# Swapping residues in a minibinder against YloU

An arginine projects from a strand of the target, offering a positive tip for salt bridges and a long stem for packing. The target is the putative alkaline shock family protein YloU from Nonomuraea, and the binder is a 66-residue miniprotein. Nothing here is measured: every structure and every effect on binding is a computed prediction.

Target sequence: MTLPAHGVLIPAQRIPAEQRGRTRIEDRVVSSIALQAANEVEQVREVLHRRSPAARVDGDLTTIRVDVALDYPAPVRTIASEIRNHVARRVLELTGLEVAQVDVRVTSLEVRS

Starting binder sequence: GIRLEVKKDKDGFPLLFFFNKEDNLLVEIDDEGALLVSDYSTEEQVYEAIAIAKEYLAKWRAEQAQ

That arginine is target Arg105. In the starting model, binder Asp30 and Glu32 form salt bridges with it, while Ala34 and Leu36 on the binder's fourth strand rest against it. This strand also pairs with the target backbone at Val106. Nearby, binder Glu43, Val46 and Tyr47 reach from a helix toward the target loop and helix spanning Tyr72 to Thr78.

Each mutant is built on and compared with the parent sequence, meaning the best design so far. A swap is carried forward only if it improves predicted binding.

## Leu35Ile

Binder Leu35, on the fourth strand, shares a backbone hydrogen bond with target Val106. Leu35Ile leaves the binder's predicted hold on the target tighter. Isoleucine keeps the bond and adds packing against target Leu109 and Val111, while binder Phe13 and Asp31 pick up target Arg112. Its branched beta carbon probably suits the strand. This mutant becomes the parent sequence.

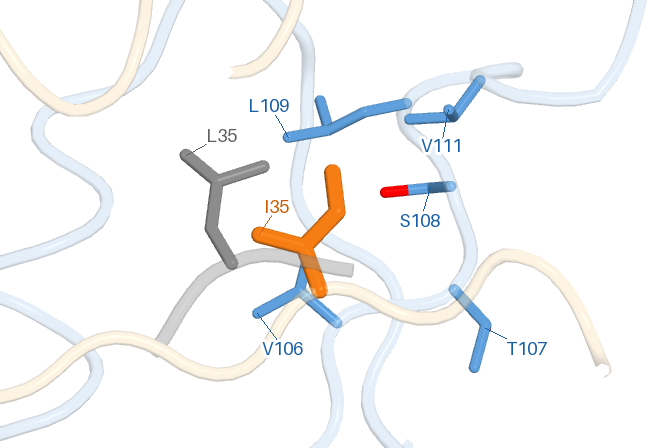
Leu35Ile, with the old side chain gray, the new one orange, and target residues including Val106, Leu109 and Val111 blue. Throughout, dashed lines are the polar contacts of just the one model drawn; a bond that most other predictions lack is treated as absent in the text.

## Glu32Lys

Binder Glu32 lies in a loop and forms a salt bridge with target Arg105. The predicted affinity of the Glu32Lys mutant comes out far behind that of the parent sequence. Lysine loses the bridge and leans on target Arg50, and the contacts with target Arg112 disappear. A positive charge is probably unwelcome among these arginines.

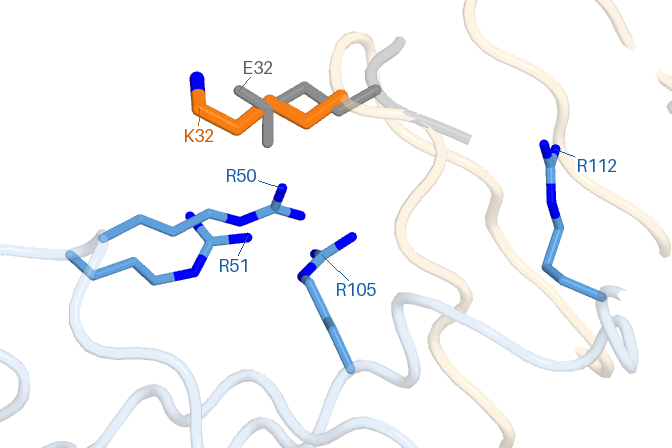
Glu32Lys beside target Arg50, Arg51, Arg105 and Arg112.

## Asp30Glu

Binder Asp30, on the third strand, also pairs with target Arg105. Asp30Glu is predicted to make the design bind worse. Glutamate bridges both Arg65 and Arg105 of the target, but binder Glu32 loses its own bridge and target Arg112 is released. The extra methylene may disturb the arrangement of neighboring charges.

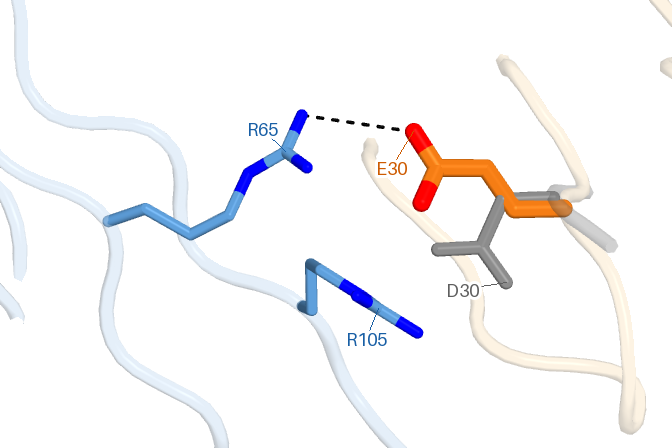
Asp30Glu with target Arg65 and Arg105.

## Glu32Asp

This swap shortens binder Glu32, the loop partner of target Arg105, while keeping its charge. The modelled interface after Glu32Asp is much less stable. Aspartate still forms the salt bridge, but binder Asp31 loses its backbone hydrogen bond to target Arg112, and packing on target Val76 and Val111 thins. Charge alone seems insufficient here, and reach or loop shape may matter too.

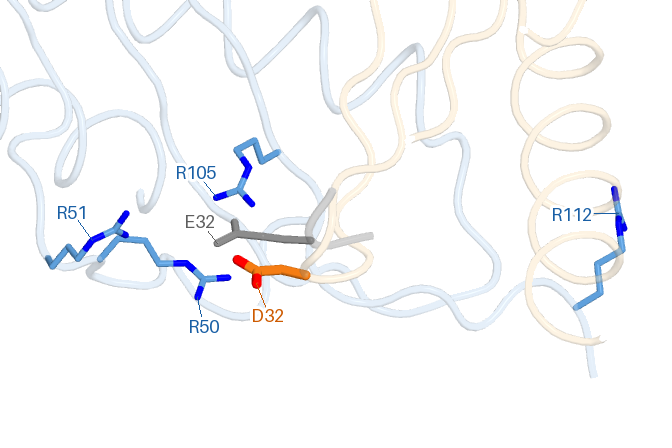
Glu32Asp beside target Arg50, Arg51, Arg105 and Arg112.

## Val37Ile

Binder Val37, on the fourth strand, touches target Val76 and Arg77, and its backbone hydrogen-bonds to target Arg84. In predicted binding, Val37Ile makes the mutant far inferior to the parent sequence. Isoleucine keeps those contacts and adds target Ala80 and Val106, yet links to target Arg105, Val111 and Arg112 are lost elsewhere. The added bulk may nudge the strand out of its best fit.

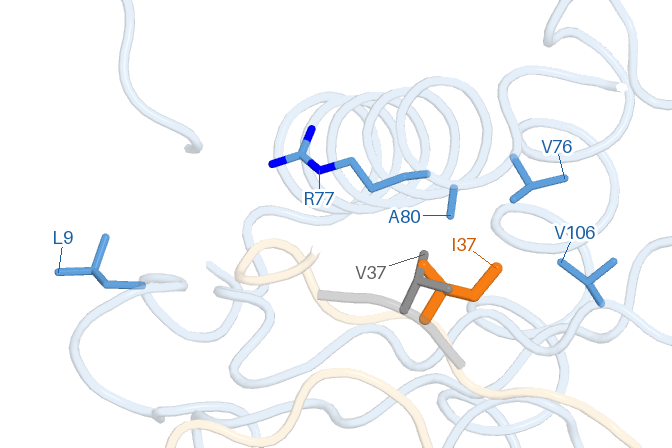
Val37Ile among target Val76, Arg77, Ala80 and Val106.

## Val37Phe

An aromatic ring now replaces binder Val37 where it meets target Val76 and Arg77. The computed effect of Val37Phe is to weaken binding greatly. The mutant cannot be placed reliably on the target, so its contacts are unknown. The ring is plausibly too large for the space.

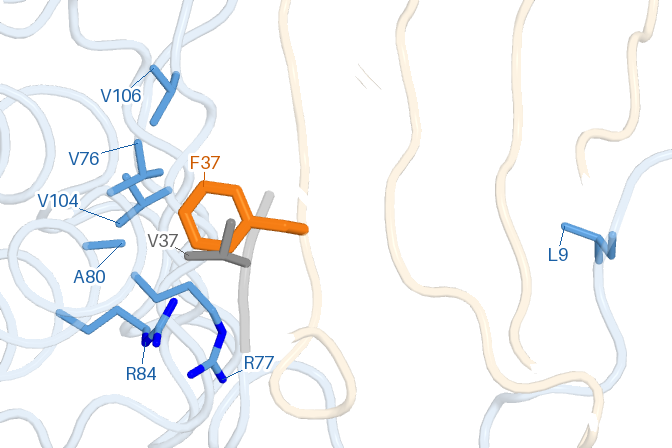
Val37Phe with target Val76, Arg77, Ala80, Arg84 and their neighbors.

## Phe13Leu

Binder Phe13, on the second strand, lies against target Arg112. Phe13Leu leaves the predicted hold much looser. Leucine finds no lasting contact with the target, and binder Asp31 and Glu32 lose their arginine partners. A flat ring probably supports the arginine's guanidinium group better than a branched aliphatic chain does.

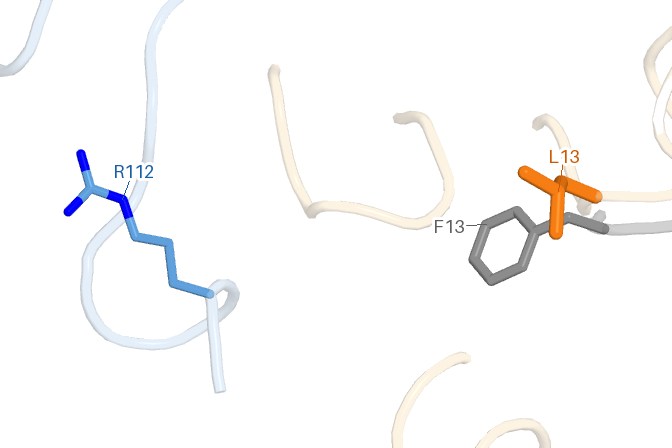
Phe13Leu next to target Arg112.

## Tyr47Trp

Tyr47, on the binder's helix, packs against target Tyr72 and Val76 and hydrogen-bonds to the backbone of target Ala74. The computed affinity of the Tyr47Trp mutant falls far behind that of the parent sequence. Tryptophan touches target Tyr72 and Leu109, but gives up target Val76 and the hydrogen bond, and the binder moves. Tyrosine's combination of ring and hydroxyl appears to fit this loop closely.

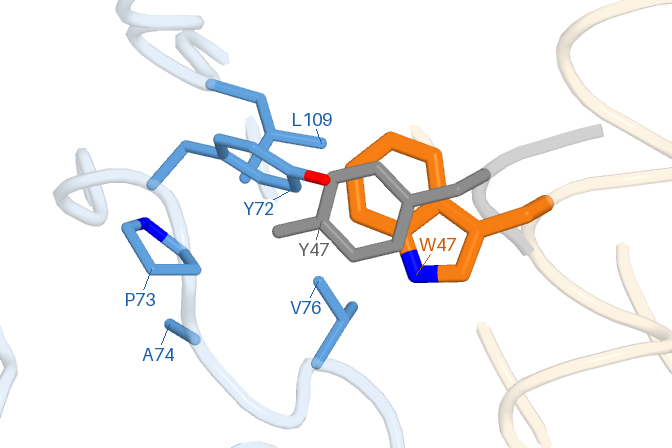
Tyr47Trp with target Tyr72, Ala74, Val76 and Leu109.

## Ile35Met

Binder Ile35 pairs with the backbone of target Val106 and touches target Leu109 and Val111. Ile35Met is expected to make the design bind worse. Methionine keeps the backbone bond but packs against target Val106 and Ser108 instead, and the binder settles differently. A flexible, unbranched chain probably braces the strand less well.

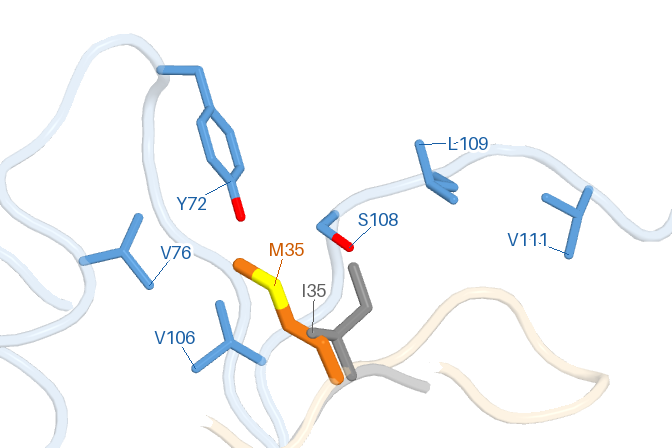
Ile35Met among target Val106, Ser108, Leu109 and Val111.

## Leu36Glu

Binder Leu36, on the fourth strand, rests on target Asp103 and Arg105. The modelled interface after Leu36Glu is more stable. Glutamate still lies along the arginine, though close to the like charge of the aspartate. Binder Ala34 gains contact with target Thr107, and binder Tyr47 with target Leu109, while the Glu32 salt bridge from the binder and the contacts with target Arg112 lapse.

An acid may suit this arginine-rich surface, but such mixed changes do not clearly explain the gain. Leu35Ile + Leu36Glu becomes the parent sequence.

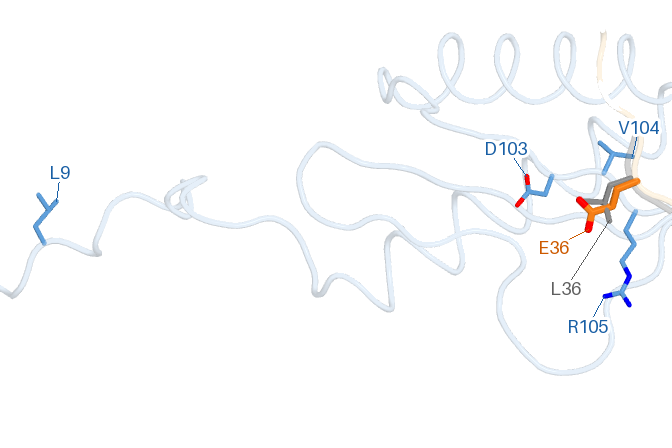
Leu36Glu with target Asp103, Val104 and Arg105.

## Ala34Ser

Binder Ala34, on the same strand, sits against target Arg105 and Thr107. In predicted binding, Ala34Ser makes the mutant far inferior to the parent sequence. Serine retains only the arginine contact, the binder shifts, and its Tyr47 leaves target Leu109. A hydroxyl may be hard to accommodate where a methyl group fits snugly.

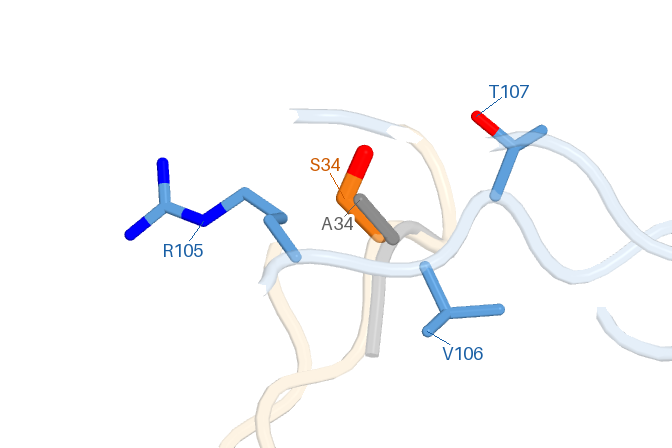
Ala34Ser near target Arg105, Val106 and Thr107, with the old binder laid onto the new pose.

## Ser38Thr

Binder Ser38, in the loop after the fourth strand, only grazes target Arg77 and Arg84. The computed effect of Ser38Thr is to leave binding about as it is. Threonine makes equally faint contact, so its extra methyl probably has little to do. The parent sequence keeps serine.

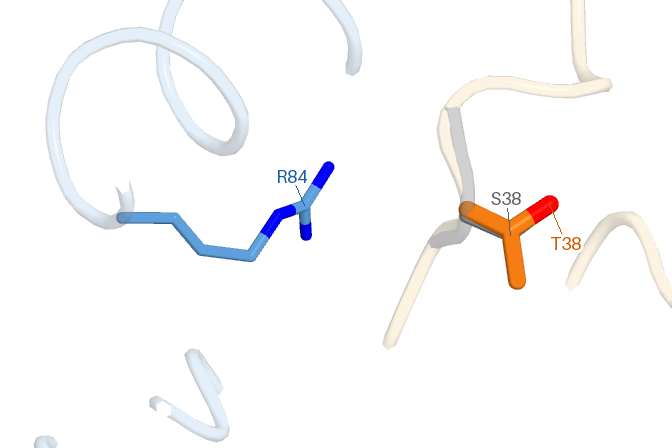
Ser38Thr next to target Arg84.

## Ile35Asn

In the current parent sequence, binder Ile35 holds target Val106 through its backbone. Ile35Asn leaves the predicted hold much looser. Asparagine hydrogen-bonds to target Arg105, and the binder slides so that its Ala34 takes over the backbone pairing. Losing the beta-branched hydrophobic side chain seems to let the strand slip out of register.

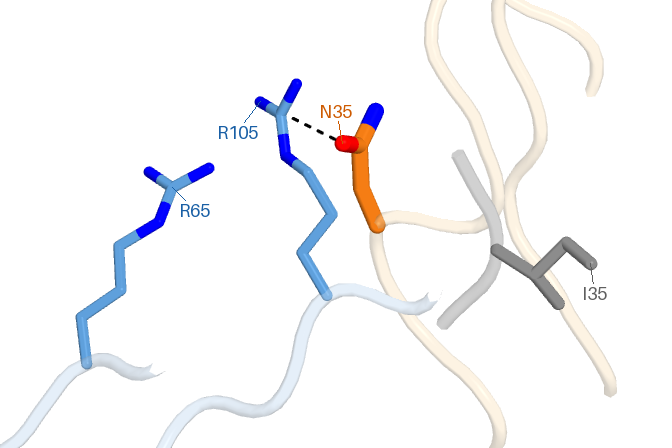
Ile35Asn near target Arg65 and Arg105, with the old binder superimposed on the new pose.

## Ser38Pro

Proline replaces binder Ser38, the loop residue that brushes target Arg77 and Arg84. The predicted affinity of the Ser38Pro mutant comes out far behind. No dependable bound arrangement emerges, so contacts cannot supply the reason. Proline restricts the backbone and may distort the flanking binder residues Val37 and Asp39, both of which hydrogen-bond to the target.

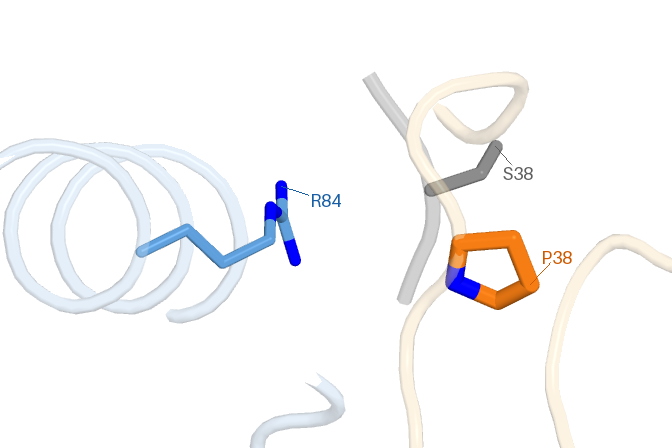
Ser38Pro next to target Arg84.

## Tyr47Met

Binder Tyr47 now touches target Tyr72, Val76 and Leu109, and still bonds to the backbone of target Ala74. Tyr47Met is predicted to make the design bind much worse. Methionine makes no persistent contact, the binder shifts, and its Glu43 stops packing against target Val76. As with tryptophan, the likely cause is the loss of a ring and hydroxyl that fit together.

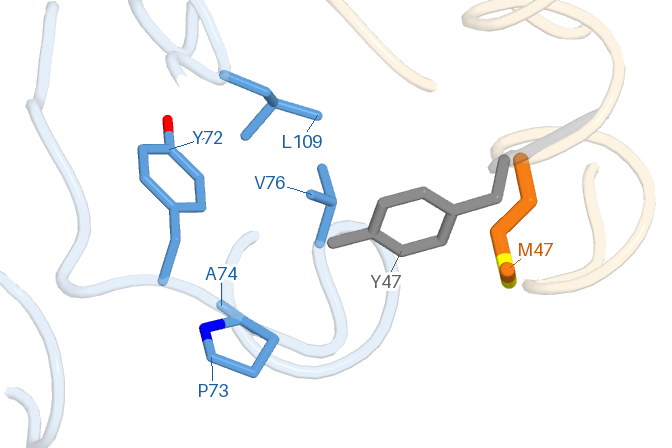
Tyr47Met with target Tyr72, Ala74, Val76 and Leu109.

## Asp30Tyr

Binder Asp30 supplies the remaining salt bridge to target Arg105. The modelled interface after Asp30Tyr is much less stable. Tyrosine packs against the arginine and hydrogen-bonds to it, but the binder moves and its Tyr47 loses target Leu109. Taken with Asp30Glu, this suggests that both negative charge and short reach matter here.

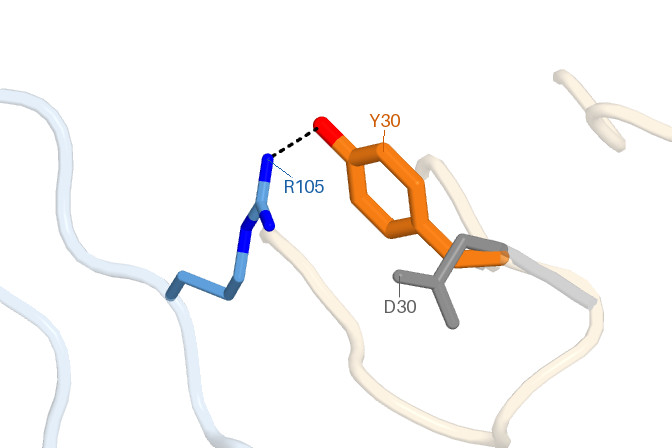
Asp30Tyr beside target Arg105, with the old binder overlaid on the new pose.

## Val37Ser

Binder Val37 meets target Val76 and Arg77 with its side chain, and target Arg84 with its backbone. In predicted binding, Val37Ser puts the mutant roughly on par with the parent sequence. Serine gives up the packing but keeps the backbone hydrogen bond. Alongside the isoleucine and phenylalanine mutants, this suggests that staying small matters more than hydrophobic contact. Valine is retained.

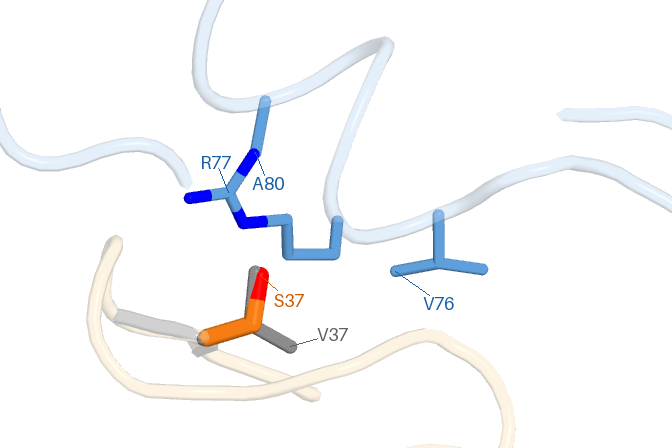
Val37Ser with target Val76, Arg77 and Ala80.

## The resulting design

The best design overall is Leu35Ile + Leu36Glu. It is predicted to bind far better than the starting binder, and its interface is modelled with confidence.

Final binder sequence: GIRLEVKKDKDGFPLLFFFNKEDNLLVEIDDEGAIEVSDYSTEEQVYEAIAIAKEYLAKWRAEQAQ

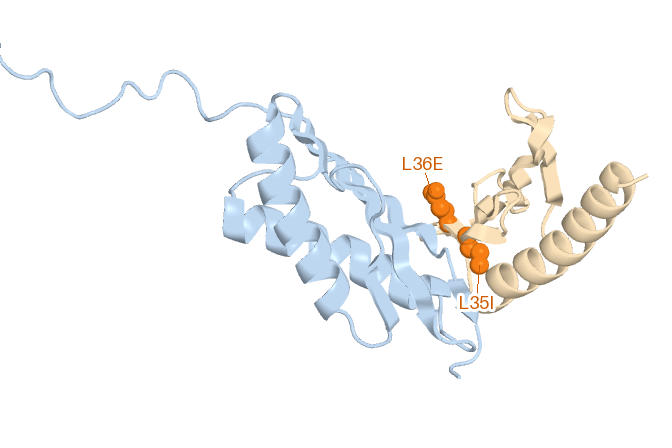
The whole final complex, with the target pale blue, the binder pale orange, and the Leu35Ile + Leu36Glu side chains as orange spheres.

## What this target wants from a binder

Along the target strand, the predictions favor a binder strand paired with target Val106, with a beta-branched, hydrophobic isoleucine at binder position 35. Around target Arg105, they favor a short acid at binder position 30, alanine at 34 and glutamate at 36. Binder Glu32 and Phe13 are also preferred to their tested replacements, although those comparisons precede Leu36Glu and neither residue makes a steady contact in the final model.

At the target loop and helix, the predictions favor tyrosine at binder position 47, where it both packs and bonds to the backbone of target Ala74. Binder position 37 suits a small residue, valine or serine, and position 38 accepts serine or threonine. Binder Asp39, Ser41 and Glu43 supply polar bonds to the target helix, and binder Val46 covers target Val76, but no mutant tests these positions.

The swaps to avoid in the binder, on these predictions, are added bulk at 37, proline at 38, serine at 34, methionine or asparagine at 35, and tryptophan or methionine at 47. Even a change of one methylene in the acids at 30 and 32 lowers predicted binding, so the length of a side chain deserves as much attention as its charge.